# One Tyrosine Among Phenylalanines: Mutating a Binder Against a Kinase-Domain Protein

A single tyrosine stands out on this target site. Around it, helices present phenylalanines, leucines and methionines, edged by lysines and arginines. A binder here must cover greasy surface and answer positive charge.

The target is a deoxynucleoside kinase domain-containing protein from Lactobacillaceae, and the binder is an 88-residue minibinder. Every structure and every change in binding described here is computed; nothing has been measured in the lab.

Target sequence: MEIIELFGVPGSGKTKATLEMYRTFEESGKKCILLRENEYEKLPVLNRKKYMYRVFKFKNLGILFKLLFDNLFYRGVEYNNGNIKGRLKILLRQIMYLEIYSDIELKNNYDVLISDQGVIQELSGYLLENEKLYSWLDFFLKKIRKMKTGVKFVYLSQPINQVKVNISKRNRKTAEMDFFDESTLNKYLTDYNHILENIYVKNSDKNDFIKLNKLLNGGVS

Starting binder, the first parent sequence: MSPSDFKEYIIEQAEKFAREQQKNGLSAPVAAVVAVVYVFSVNFSEEGNEDYVEEFLDDNFDLDDPDDFDGLWDFFLDILEDILELLR

The two are predicted to dock like this:
Amino acid sequence: MEIIELFGVPGSGKTKATLEMYRTFEESGKKCILLRENEYEKLPVLNRKKYMYRVFKFKNLGILFKLLFDNLFYRGVEYNNGNIKGRLKILLRQIMYLEIYSDIELKNNYDVLISDQGVIQELSGYLLENEKLYSWLDFFLKKIRKMKTGVKFVYLSQPINQVKVNISKRNRKTAEMDFFDESTLNKYLTDYNHILENIYVKNSDKNDFIKLNKLLNGGVS
Amino acid sequence: MSPSDFKEYIIEQAEKFAREQQKNGLSAPVAAVVAVVYVFSVNFSEEGNEDYVEEFLDDNFDLDDPDDFDGLWDFFLDILEDILELLR
């Protein structure tokens, strides 16, 4: 099974790219499943419930202890908003991604798993607040690479001006950034883009990272 | 078993285990983390508990609701806070 995890700034087109990838693989005769619901079309989606409880299995004890001790007792970790509980929840969810990506039963039933958010996207949102969380990203990437599962990290790189245009066309006002003024939005997107570019550059010599300006069907790789 | 019954069971087992670890020389915060992680791992790793755990999740969390997706993590962290308070 191939596993494809997209990452990119909000407004880079991850959701539409996921749909286009899904359609392309299905047309080629591949059996595909999504990790998350697609807002544009109802497609087969993974039942994540059974993977959520697997976070607490004995095989994950070491990661659980590391996660809790580093974040409850680790000196020098600061949040501007002080959301230690929110950080812990995000890190716990990364263990769920490890359970999904290593599941043999899932690999036997599907050819491709596609996600418009995953380990890189979720951890990069917290890196905006605390650069010391880069060690957690490196930790989870190392774990994923040891699985020998063929996970590909697809970076949707778009100019910030195009991202702003894409956001302005959205018909929803549900995310915190949808209520930012122009100056705040520009700084938010610029900082986010800088973090994601840095993650891509640090991993660009690996065969599991792919940068794309436009999707699809492997036309730009 | 009801959600409050399961929570009370987990808290009881975690407090008992944490107090045993304090007798072995662990500080209250360390004993709490060790106890809660271990008790959760035992209950979620026990062969034959999978149907019970899934029923518990279905009864207490709307896992199809994106807004309730973190409810299990909140439950775990709330129990950890409760144990830390009990050992204070």

The distinctive tyrosine is target Tyr53. Binder helix 2 lies along target phenylalanines and leucines, helix 3 meets Tyr53 and Lys49, and helix 4 combines aromatic residues with acids facing target lysines and arginines. Each variant is compared with the current parent sequence and replaces it only if predicted to bind better.

## p.Val33Tyr, p.Val37Phe and p.Leu63Trp

In helix 2, binder Val33 touches target Leu68, Phe69 and Phe73, while Val37 touches Leu64 and Phe65. Binder Leu63, in a loop, covers target Lys49 and Met52. All three gain aromatic side chains.

Once these mutations are in the sequence, affinity is predicted to be far lower. The parent stays unchanged. Tyr33 now meets only target Leu72, Phe37 meets Leu61 and Leu64, and Trp63 keeps both old contacts. Nearby, binder Val30 loses target Phe69. The larger helix 2 side chains probably fit poorly where valines sat.

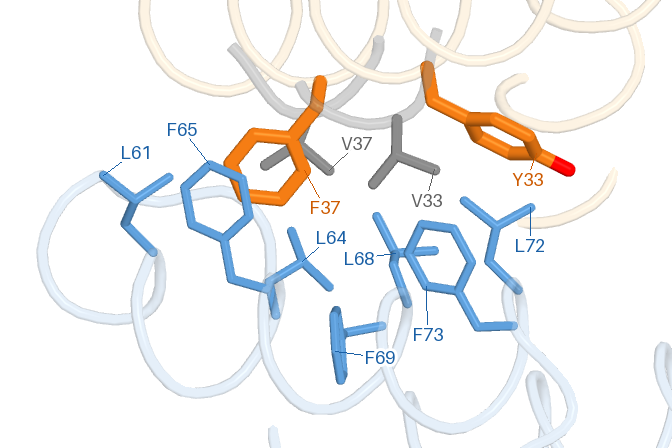
p.Val33Tyr and p.Val37Phe, with old side chains gray, new ones orange and target Leu61, Leu64, Phe65, Leu68, Phe69, Leu72 and Phe73 blue. These views use one predicted model apiece and draw its polar contacts as dashes; the text goes by what most predictions agree on, which may be fewer bonds.

## p.Phe69His and p.Leu77Lys

A change is made to the binder in helix 4: p.Phe69His and p.Leu77Lys. Binder Phe69 covers target Arg48, Met52, Arg93 and Met96; binder Leu77 lies against Lys85 and Leu88.

The predicted outcome for binding is a large decline, so neither mutation is kept. The model gives no trustworthy placement for the variant, and new contacts can't be read. One plausible factor is charge: Lys77 would bring a second positive group towards target Lys85.

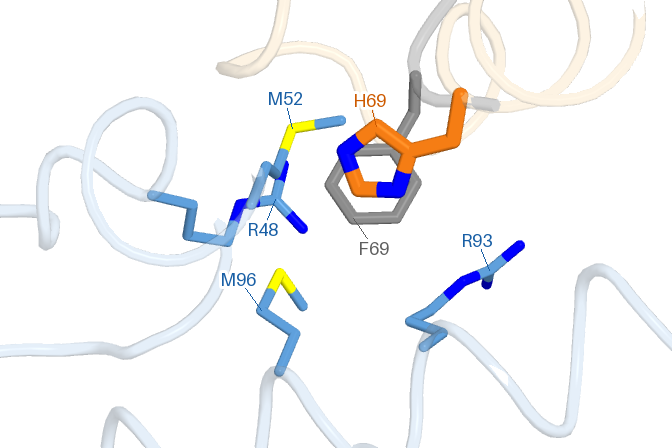
p.Phe69His laid onto the earlier design's pose, with target Arg48, Met52, Arg93 and Met96.

## p.Val37Ile, p.Leu63Phe and p.Asp78Ser

Binder Val37 touches target Leu64 and Phe65, and loop residue Leu63 touches Lys49 and Met52. In helix 4, binder Asp78 forms a salt bridge with target Lys85.

As a result of these mutations, some affinity toward the target is predicted to be lost, and the parent stands. Yet Ile37 adds target Leu68 to its old contacts, Phe63 adds Tyr53, and the backbone of binder Asp67 gains a hydrogen bond to target Arg93. Ser78 has no steady partner. Losing the negative charge opposite Lys85 may outweigh the added contacts.

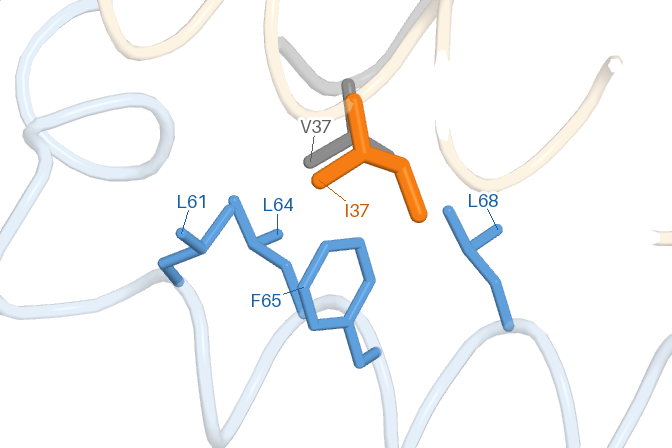
p.Val37Ile beside target Leu61, Leu64, Phe65 and Leu68.

## p.Val33Phe and p.Glu50Met

Binder Val33 again starts against target Leu68, Phe69 and Phe73. In helix 3, binder Glu50 touches target Tyr53 and forms a salt bridge with Lys57.

The predicted consequence of p.Val33Phe with p.Glu50Met: greatly weakened binding. The parent is retained. Phe33 shifts to target Leu64, Phe65 and Leu68, giving up Phe69 and Phe73. Met50 still reaches Tyr53 but can't pair with Lys57. At position 33, the bulk of the ring is a likely problem, though the pair doesn't isolate it.

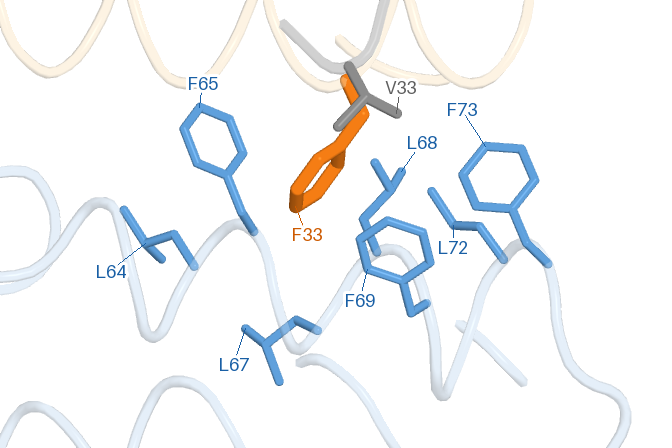
p.Val33Phe near target Leu64, Phe65, Leu67, Leu68, Phe69, Leu72 and Phe73.

## p.Val33Ala, p.Phe44Trp and p.Leu57Val

Here position 33 becomes smaller. Binder Phe44, in helix 2, touches target Tyr53 and Phe56, and binder Leu57, in helix 3, also touches Tyr53.

Due to these mutations, the interaction is predicted to be severely undermined, and the parent remains. Ala33 makes only marginal contact with target Leu68 and Leu72. Trp44 keeps its partners and gains a hydrogen bond to the backbone of Tyr53; Val57 also keeps Tyr53. Elsewhere, binder Val37 reaches target Leu61, Asp58 hydrogen-bonds to Tyr53 and Glu81 touches Tyr79, while Val53 loses Tyr53. Alanine is probably too small to replace valine's greasy contact.

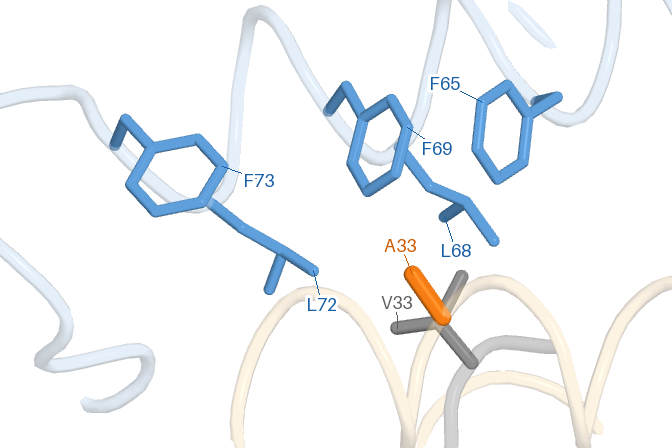
p.Val33Ala with target Phe65, Leu68, Phe69, Leu72 and Phe73.

## p.Val30Thr and p.Leu84Glu

Binder Val30, in helix 2, touches target Phe69. Binder Leu84, near the end of helix 4, has no steady target contact.

Once both mutations are in the sequence, affinity is predicted to be higher. They are carried forward in a new parent sequence. Thr30 keeps its contact with target Phe69, and Glu84 forms a salt bridge with target Arg75. Two older interactions disappear: binder Val34 with Phe65, and Glu50 with Lys57. The new pairing of opposite charges likely helps, but the mutations arrive together and can't be credited separately.

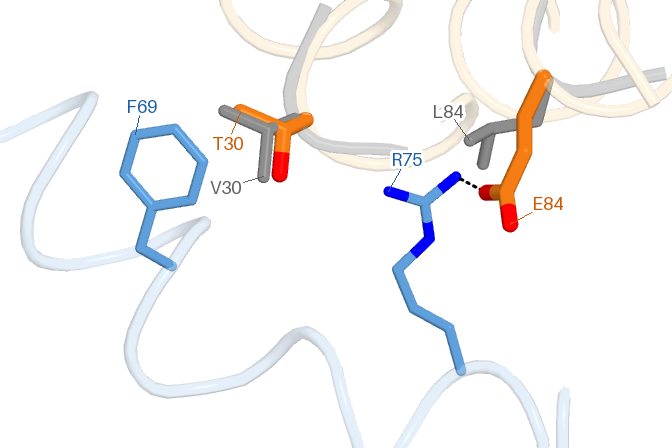
p.Val30Thr and p.Leu84Glu with target Phe69 and Arg75.

## p.Leu77Phe and p.Glu84Leu

A change is made to the binder: p.Leu77Phe and p.Glu84Leu. Leu77 touches target Lys85 and Leu88, and Glu84 holds its salt bridge with Arg75.

The predicted outcome for binding is a decline, and the parent keeps Leu77 and Glu84. Phe77 retains Leu88 but loses Lys85; Leu84 makes only a faint contact with target Tyr79. Binder Val53 also loses Tyr53, Trp73 loses Met52, and Asp74 loses its side-chain packing against Lys85. Removing the charge that pairs with Arg75 probably contributes.

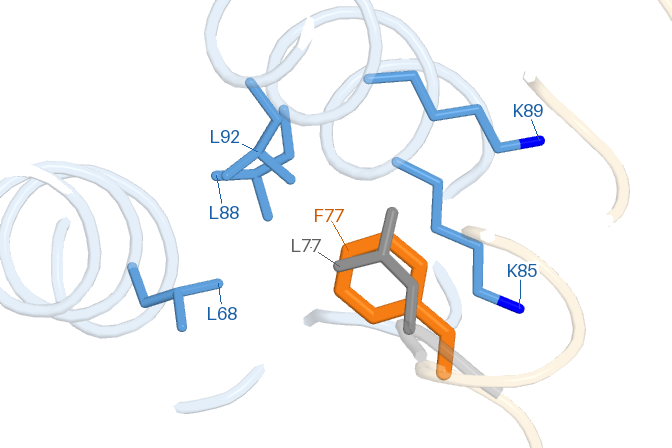
p.Leu77Phe with target Leu68, Lys85, Leu88, Lys89 and Leu92.

## p.Val34Asp and p.Asp58Trp

Binder Val34, in helix 2, is only marginally in contact with target Phe65 and Phe69. Binder Asp58, in helix 3, forms a salt bridge with target Lys49.

As a result of these mutations, affinity toward the target is predicted to be lost by a wide margin. Neither enters the parent. The variant has no dependable predicted placement, so its contacts remain unknown. Tryptophan is uncharged and can't replace aspartate's salt bridge with Lys49, a likely part of the cost.

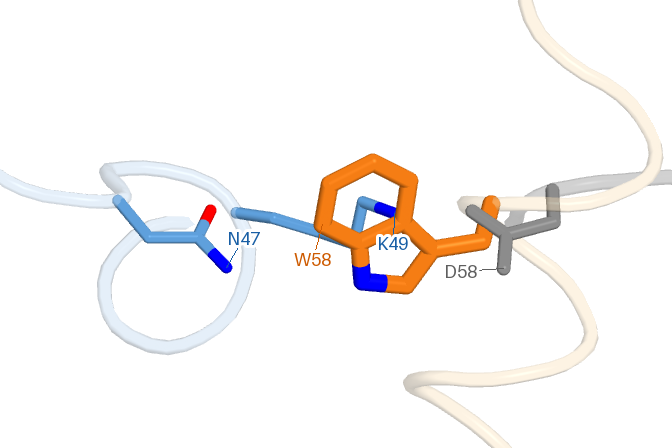
p.Asp58Trp laid onto the earlier design's pose, with target Asn47 and Lys49.

## p.Pro29Ala and p.Phe40Glu

At the start of helix 2, binder Pro29 lightly touches target Leu72. Farther along, binder Phe40 lies against target Phe56.

The predicted consequence of p.Pro29Ala with p.Phe40Glu: greatly weakened binding. The parent keeps both original residues. The model can't place this variant reliably. Glutamate at position 40 would set a charged group against an aromatic partner, which probably suits Phe56 poorly; alanine's share is unresolved.

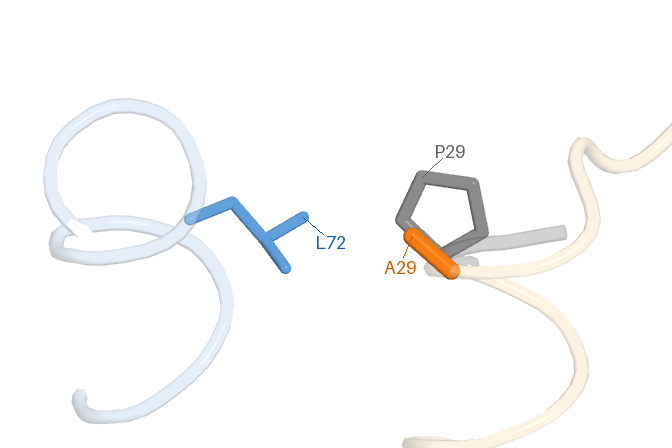
p.Pro29Ala laid onto the earlier design's pose, with target Leu72.

## p.Pro29Lys, p.Ser41Ala and p.Trp73Tyr

Binder Pro29 lightly touches target Leu72. Ser41 hydrogen-bonds to the backbone of Phe56 and touches Phe58 and Leu61. In helix 4, binder Trp73 hydrogen-bonds to the backbone of Met52 and touches Met52, Val55, Phe56, Leu92, Arg93 and Met96.

Due to these mutations, the interaction is predicted to be reinforced, and all three join the parent sequence. Lys29 contacts target Phe73. Ala41 loses the hydrogen bond but keeps Phe58 and Leu61. Tyr73 keeps everything except Met96, including the hydrogen bond. Binder Tyr38 also gains Phe58, and Phe76 gains Leu92. Tyrosine probably works at 73 because it is both aromatic and polar, but no single mutation earns the credit.

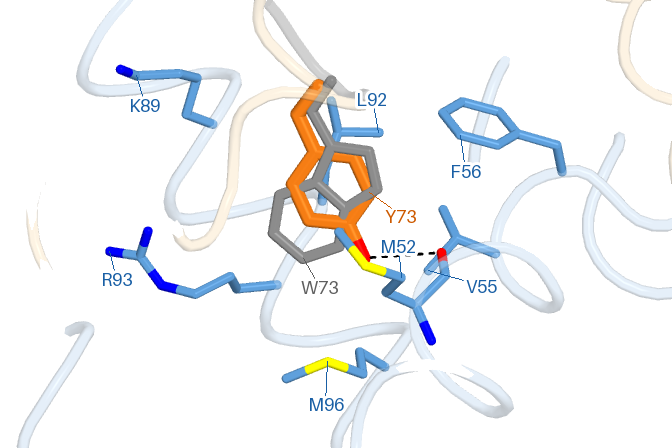
p.Trp73Tyr with target Met52, Val55, Phe56, Lys89, Leu92, Arg93 and Met96.

## p.Val34Ile and p.Ala41Gly

Both positions are in helix 2. Binder Val34 grazes target Phe65, while Ala41 touches Phe58 and Leu61.

Once these mutations are in the sequence, affinity is predicted to be far lower, so the parent keeps Val34 and Ala41. No reliable placement is available for comparison. Glycine lacks alanine's small greasy side chain, a plausible loss beside Phe58 and Leu61, though isoleucine's effect can't be separated.

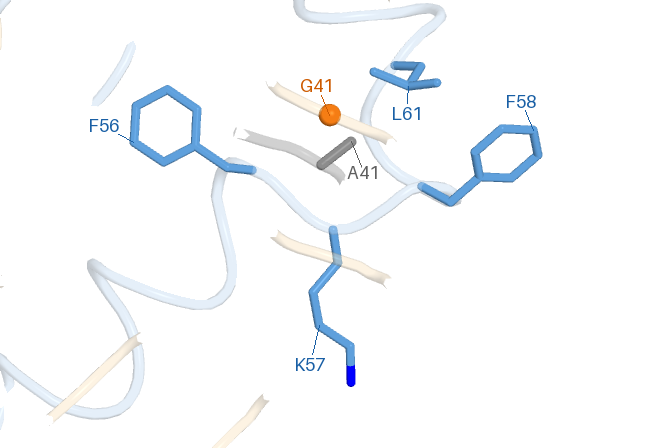
p.Ala41Gly near target Phe56, Lys57, Phe58 and Leu61.

## p.Asn24Lys and p.Phe75Trp

A change is made to the binder: p.Asn24Lys in helix 1 and p.Phe75Trp in helix 4. Neither original residue has a steady contact with the target.

The predicted outcome for binding is an improvement, and both mutations enter the parent sequence. Lys24 and Trp75 also lack steady target contacts. The interface therefore doesn't explain the gain, nor does the pair show which mutation matters.

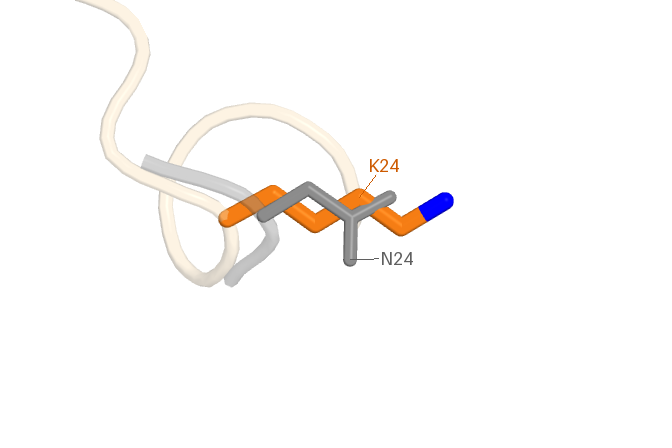
p.Asn24Lys, with no target residue close enough to be drawn.

## p.Thr30Glu and p.Phe76Glu

Binder Thr30 touches target Phe69. In helix 4, binder Phe76 touches Phe56, Leu68 and Leu92.

As a result of these mutations, affinity toward the target is predicted to be lost to a large degree. The parent is unchanged. The variant's placement is too uncertain to assign contacts. Two glutamates would put negative charge against a largely greasy surface, a likely mismatch.

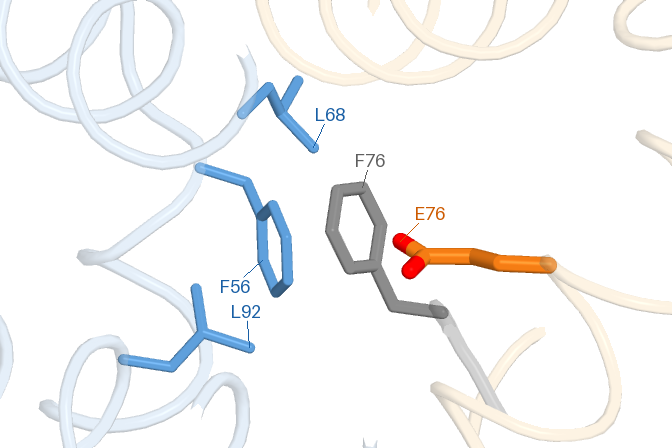
p.Phe76Glu with target Phe56, Leu68 and Leu92.

## p.Phe76Tyr and p.Glu81Arg

Binder Phe76 again begins against target Phe56, Leu68 and Leu92. One helix 4 neighbor, binder Glu81, forms a salt bridge with target Lys85.

The predicted consequence of p.Phe76Tyr with p.Glu81Arg: greatly weakened binding. Neither mutation is retained. No firm placement emerges, so contacts can't be compared. Arg81 would replace attraction to Lys85 with repulsion, a likely contributor; the effect of Tyr76 alone is unknown.

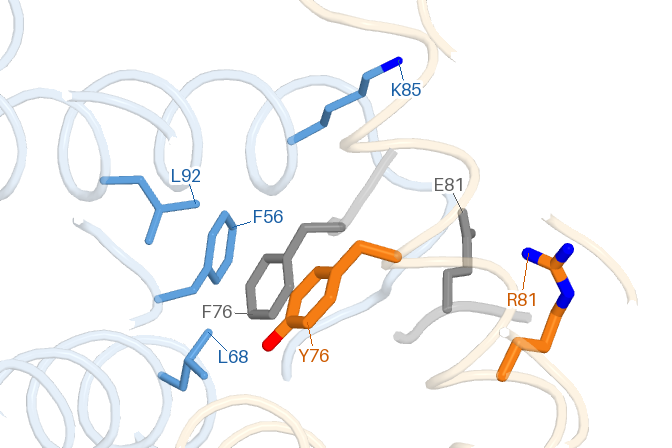
p.Phe76Tyr and p.Glu81Arg with target Phe56, Leu68, Lys85 and Leu92.

## p.Val53Ile, p.Asp58Phe and p.Asp70Asn

In helix 3, binder Val53 touches target Tyr53, and Asp58 contacts and salt-bridges Lys49. In helix 4, binder Asp70 touches Lys89 and forms a salt bridge with Arg93.

Due to these mutations, the interaction is predicted to be severely undermined, and the parent stands. Ile53 has no steady target contact. Phe58 touches Lys49 and Tyr53, while Asn70 only grazes Lys89. Both salt bridges vanish, and losing two negative charges beside basic residues is a likely reason.

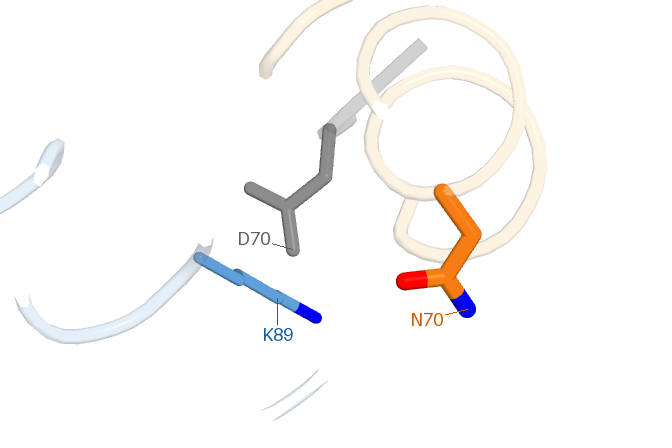
p.Asp70Asn, with the old binder laid onto the new pose beside target Lys89.

## p.Val37Gly, p.Glu50Asp and p.Phe69Ile

Binder Val37 touches target Leu64 and Phe65. Glu50 now makes only light contact with Tyr53, and Phe69 covers Arg48, Met52, Arg93 and Met96.

Once these mutations are in the sequence, affinity is predicted to be far lower. The parent keeps all three original residues. The variant can't be placed with confidence. Glycine would remove valine's greasy side chain at position 37, which probably hurts, but the other changes may also contribute.

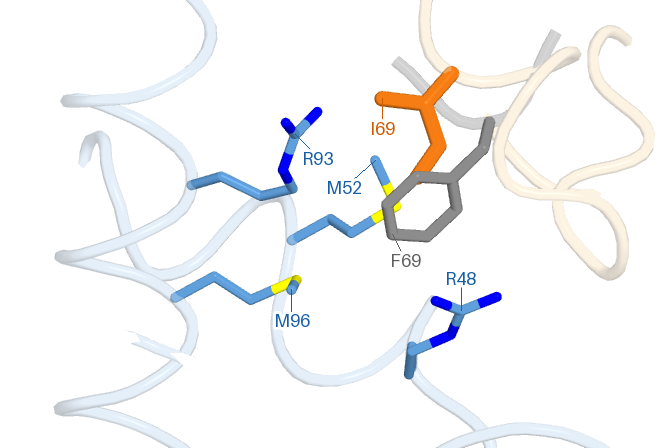
p.Phe69Ile laid onto the earlier design's pose, with target Arg48, Met52, Arg93 and Met96.

## p.Lys29Glu and p.Glu50Arg

A change is made to the binder: p.Lys29Glu and p.Glu50Arg. Lys29 hydrogen-bonds to the backbone of target Leu72 and touches Leu72 and Phe73. Glu50 lightly touches Tyr53.

The predicted outcome for binding is a large decline, and the parent retains Lys29 and Glu50. New contacts are unavailable because the placement is unreliable. Both mutations reverse charge, and Arg50 may be unwelcome near the target's lysines, but the two effects aren't separated.

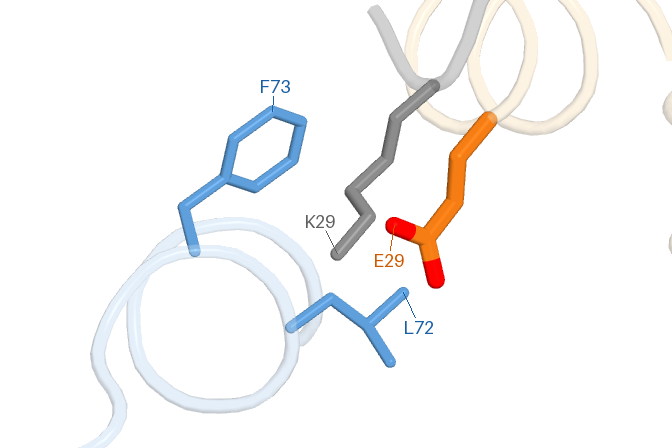
p.Lys29Glu laid onto the earlier design's pose, with target Leu72 and Phe73.

## p.Glu50Gln and p.Val53Ile

Both positions are in helix 3 and face the distinctive tyrosine: binder Glu50 lightly, Val53 more firmly.

As a result of these mutations, affinity toward the target is predicted to be lost by a wide margin, so neither is adopted. The variant lacks a credible placement. Glutamine resembles glutamate in size but has no charge, so charge may matter here; the modest starting contacts don't explain so large a drop.

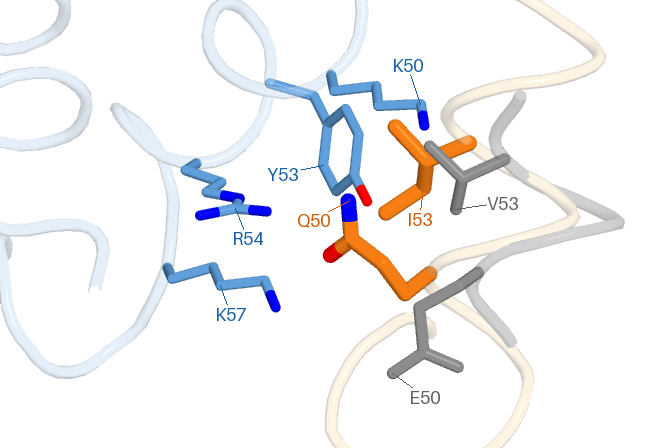
p.Glu50Gln and p.Val53Ile laid onto the earlier design's pose, with target Lys50, Tyr53, Arg54 and Lys57.

## The best predicted sequence

The best design is the parent sequence containing p.Asn24Lys, p.Pro29Lys, p.Val30Thr, p.Ser41Ala, p.Trp73Tyr, p.Phe75Trp and p.Leu84Glu. Its predicted binding is far better than that of the starting binder.

Final binder: MSPSDFKEYIIEQAEKFAREQQKKGLSAKTAAVVAVVYVFAVNFSEEGNEDYVEEFLDDNFDLDDPDDFDGLYDWFLDILEDIEELLR

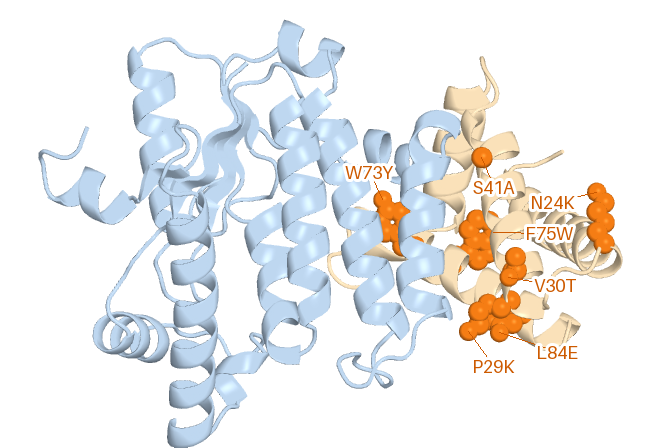
The whole final complex, with the target pale blue, the binder pale orange and side chains that differ from the start shown as orange spheres.

## What this target wants from a binder

The predictions favor a compact, greasy helix 2. Valine is retained at 33 and 37 against target Leu64, Phe65, Leu68 and Phe69; larger and smaller replacements all accompany declines. Alanine suits 41, threonine is accepted at 30, and phenylalanine at 40 and 44 covers Phe56. Lysine at 29 reaches Leu72 and Phe73.

In helix 3, Val53 and Leu57 address Tyr53, while Asp58 pairs with Lys49. Every replacement tried at Glu50 accompanies a large decline, though always with another mutation and without a clear contact-based explanation.

Helix 4 favors aromatic residues at 69, 73 and 76. Tyrosine works at 73, but its appearance at 76 comes with a decline that Arg81 may partly cause. Leucine at 77 meets Lys85 and Leu88. Acids at 70, 74, 78 and 81 answer Lys85, Lys89 and Arg93; Glu84 can meet Arg75, though that salt bridge isn't seen in the final model.

The predictions advise against putting acids on the phenylalanine-rich surface, adding positive charge near target lysines, or surrendering salt bridges for extra greasy contact. Most mutations were tested in combination, so these remain preferences rather than proven rules. The gain accompanying Lys24 and Trp75 is also a reminder that visible contacts don't explain everything.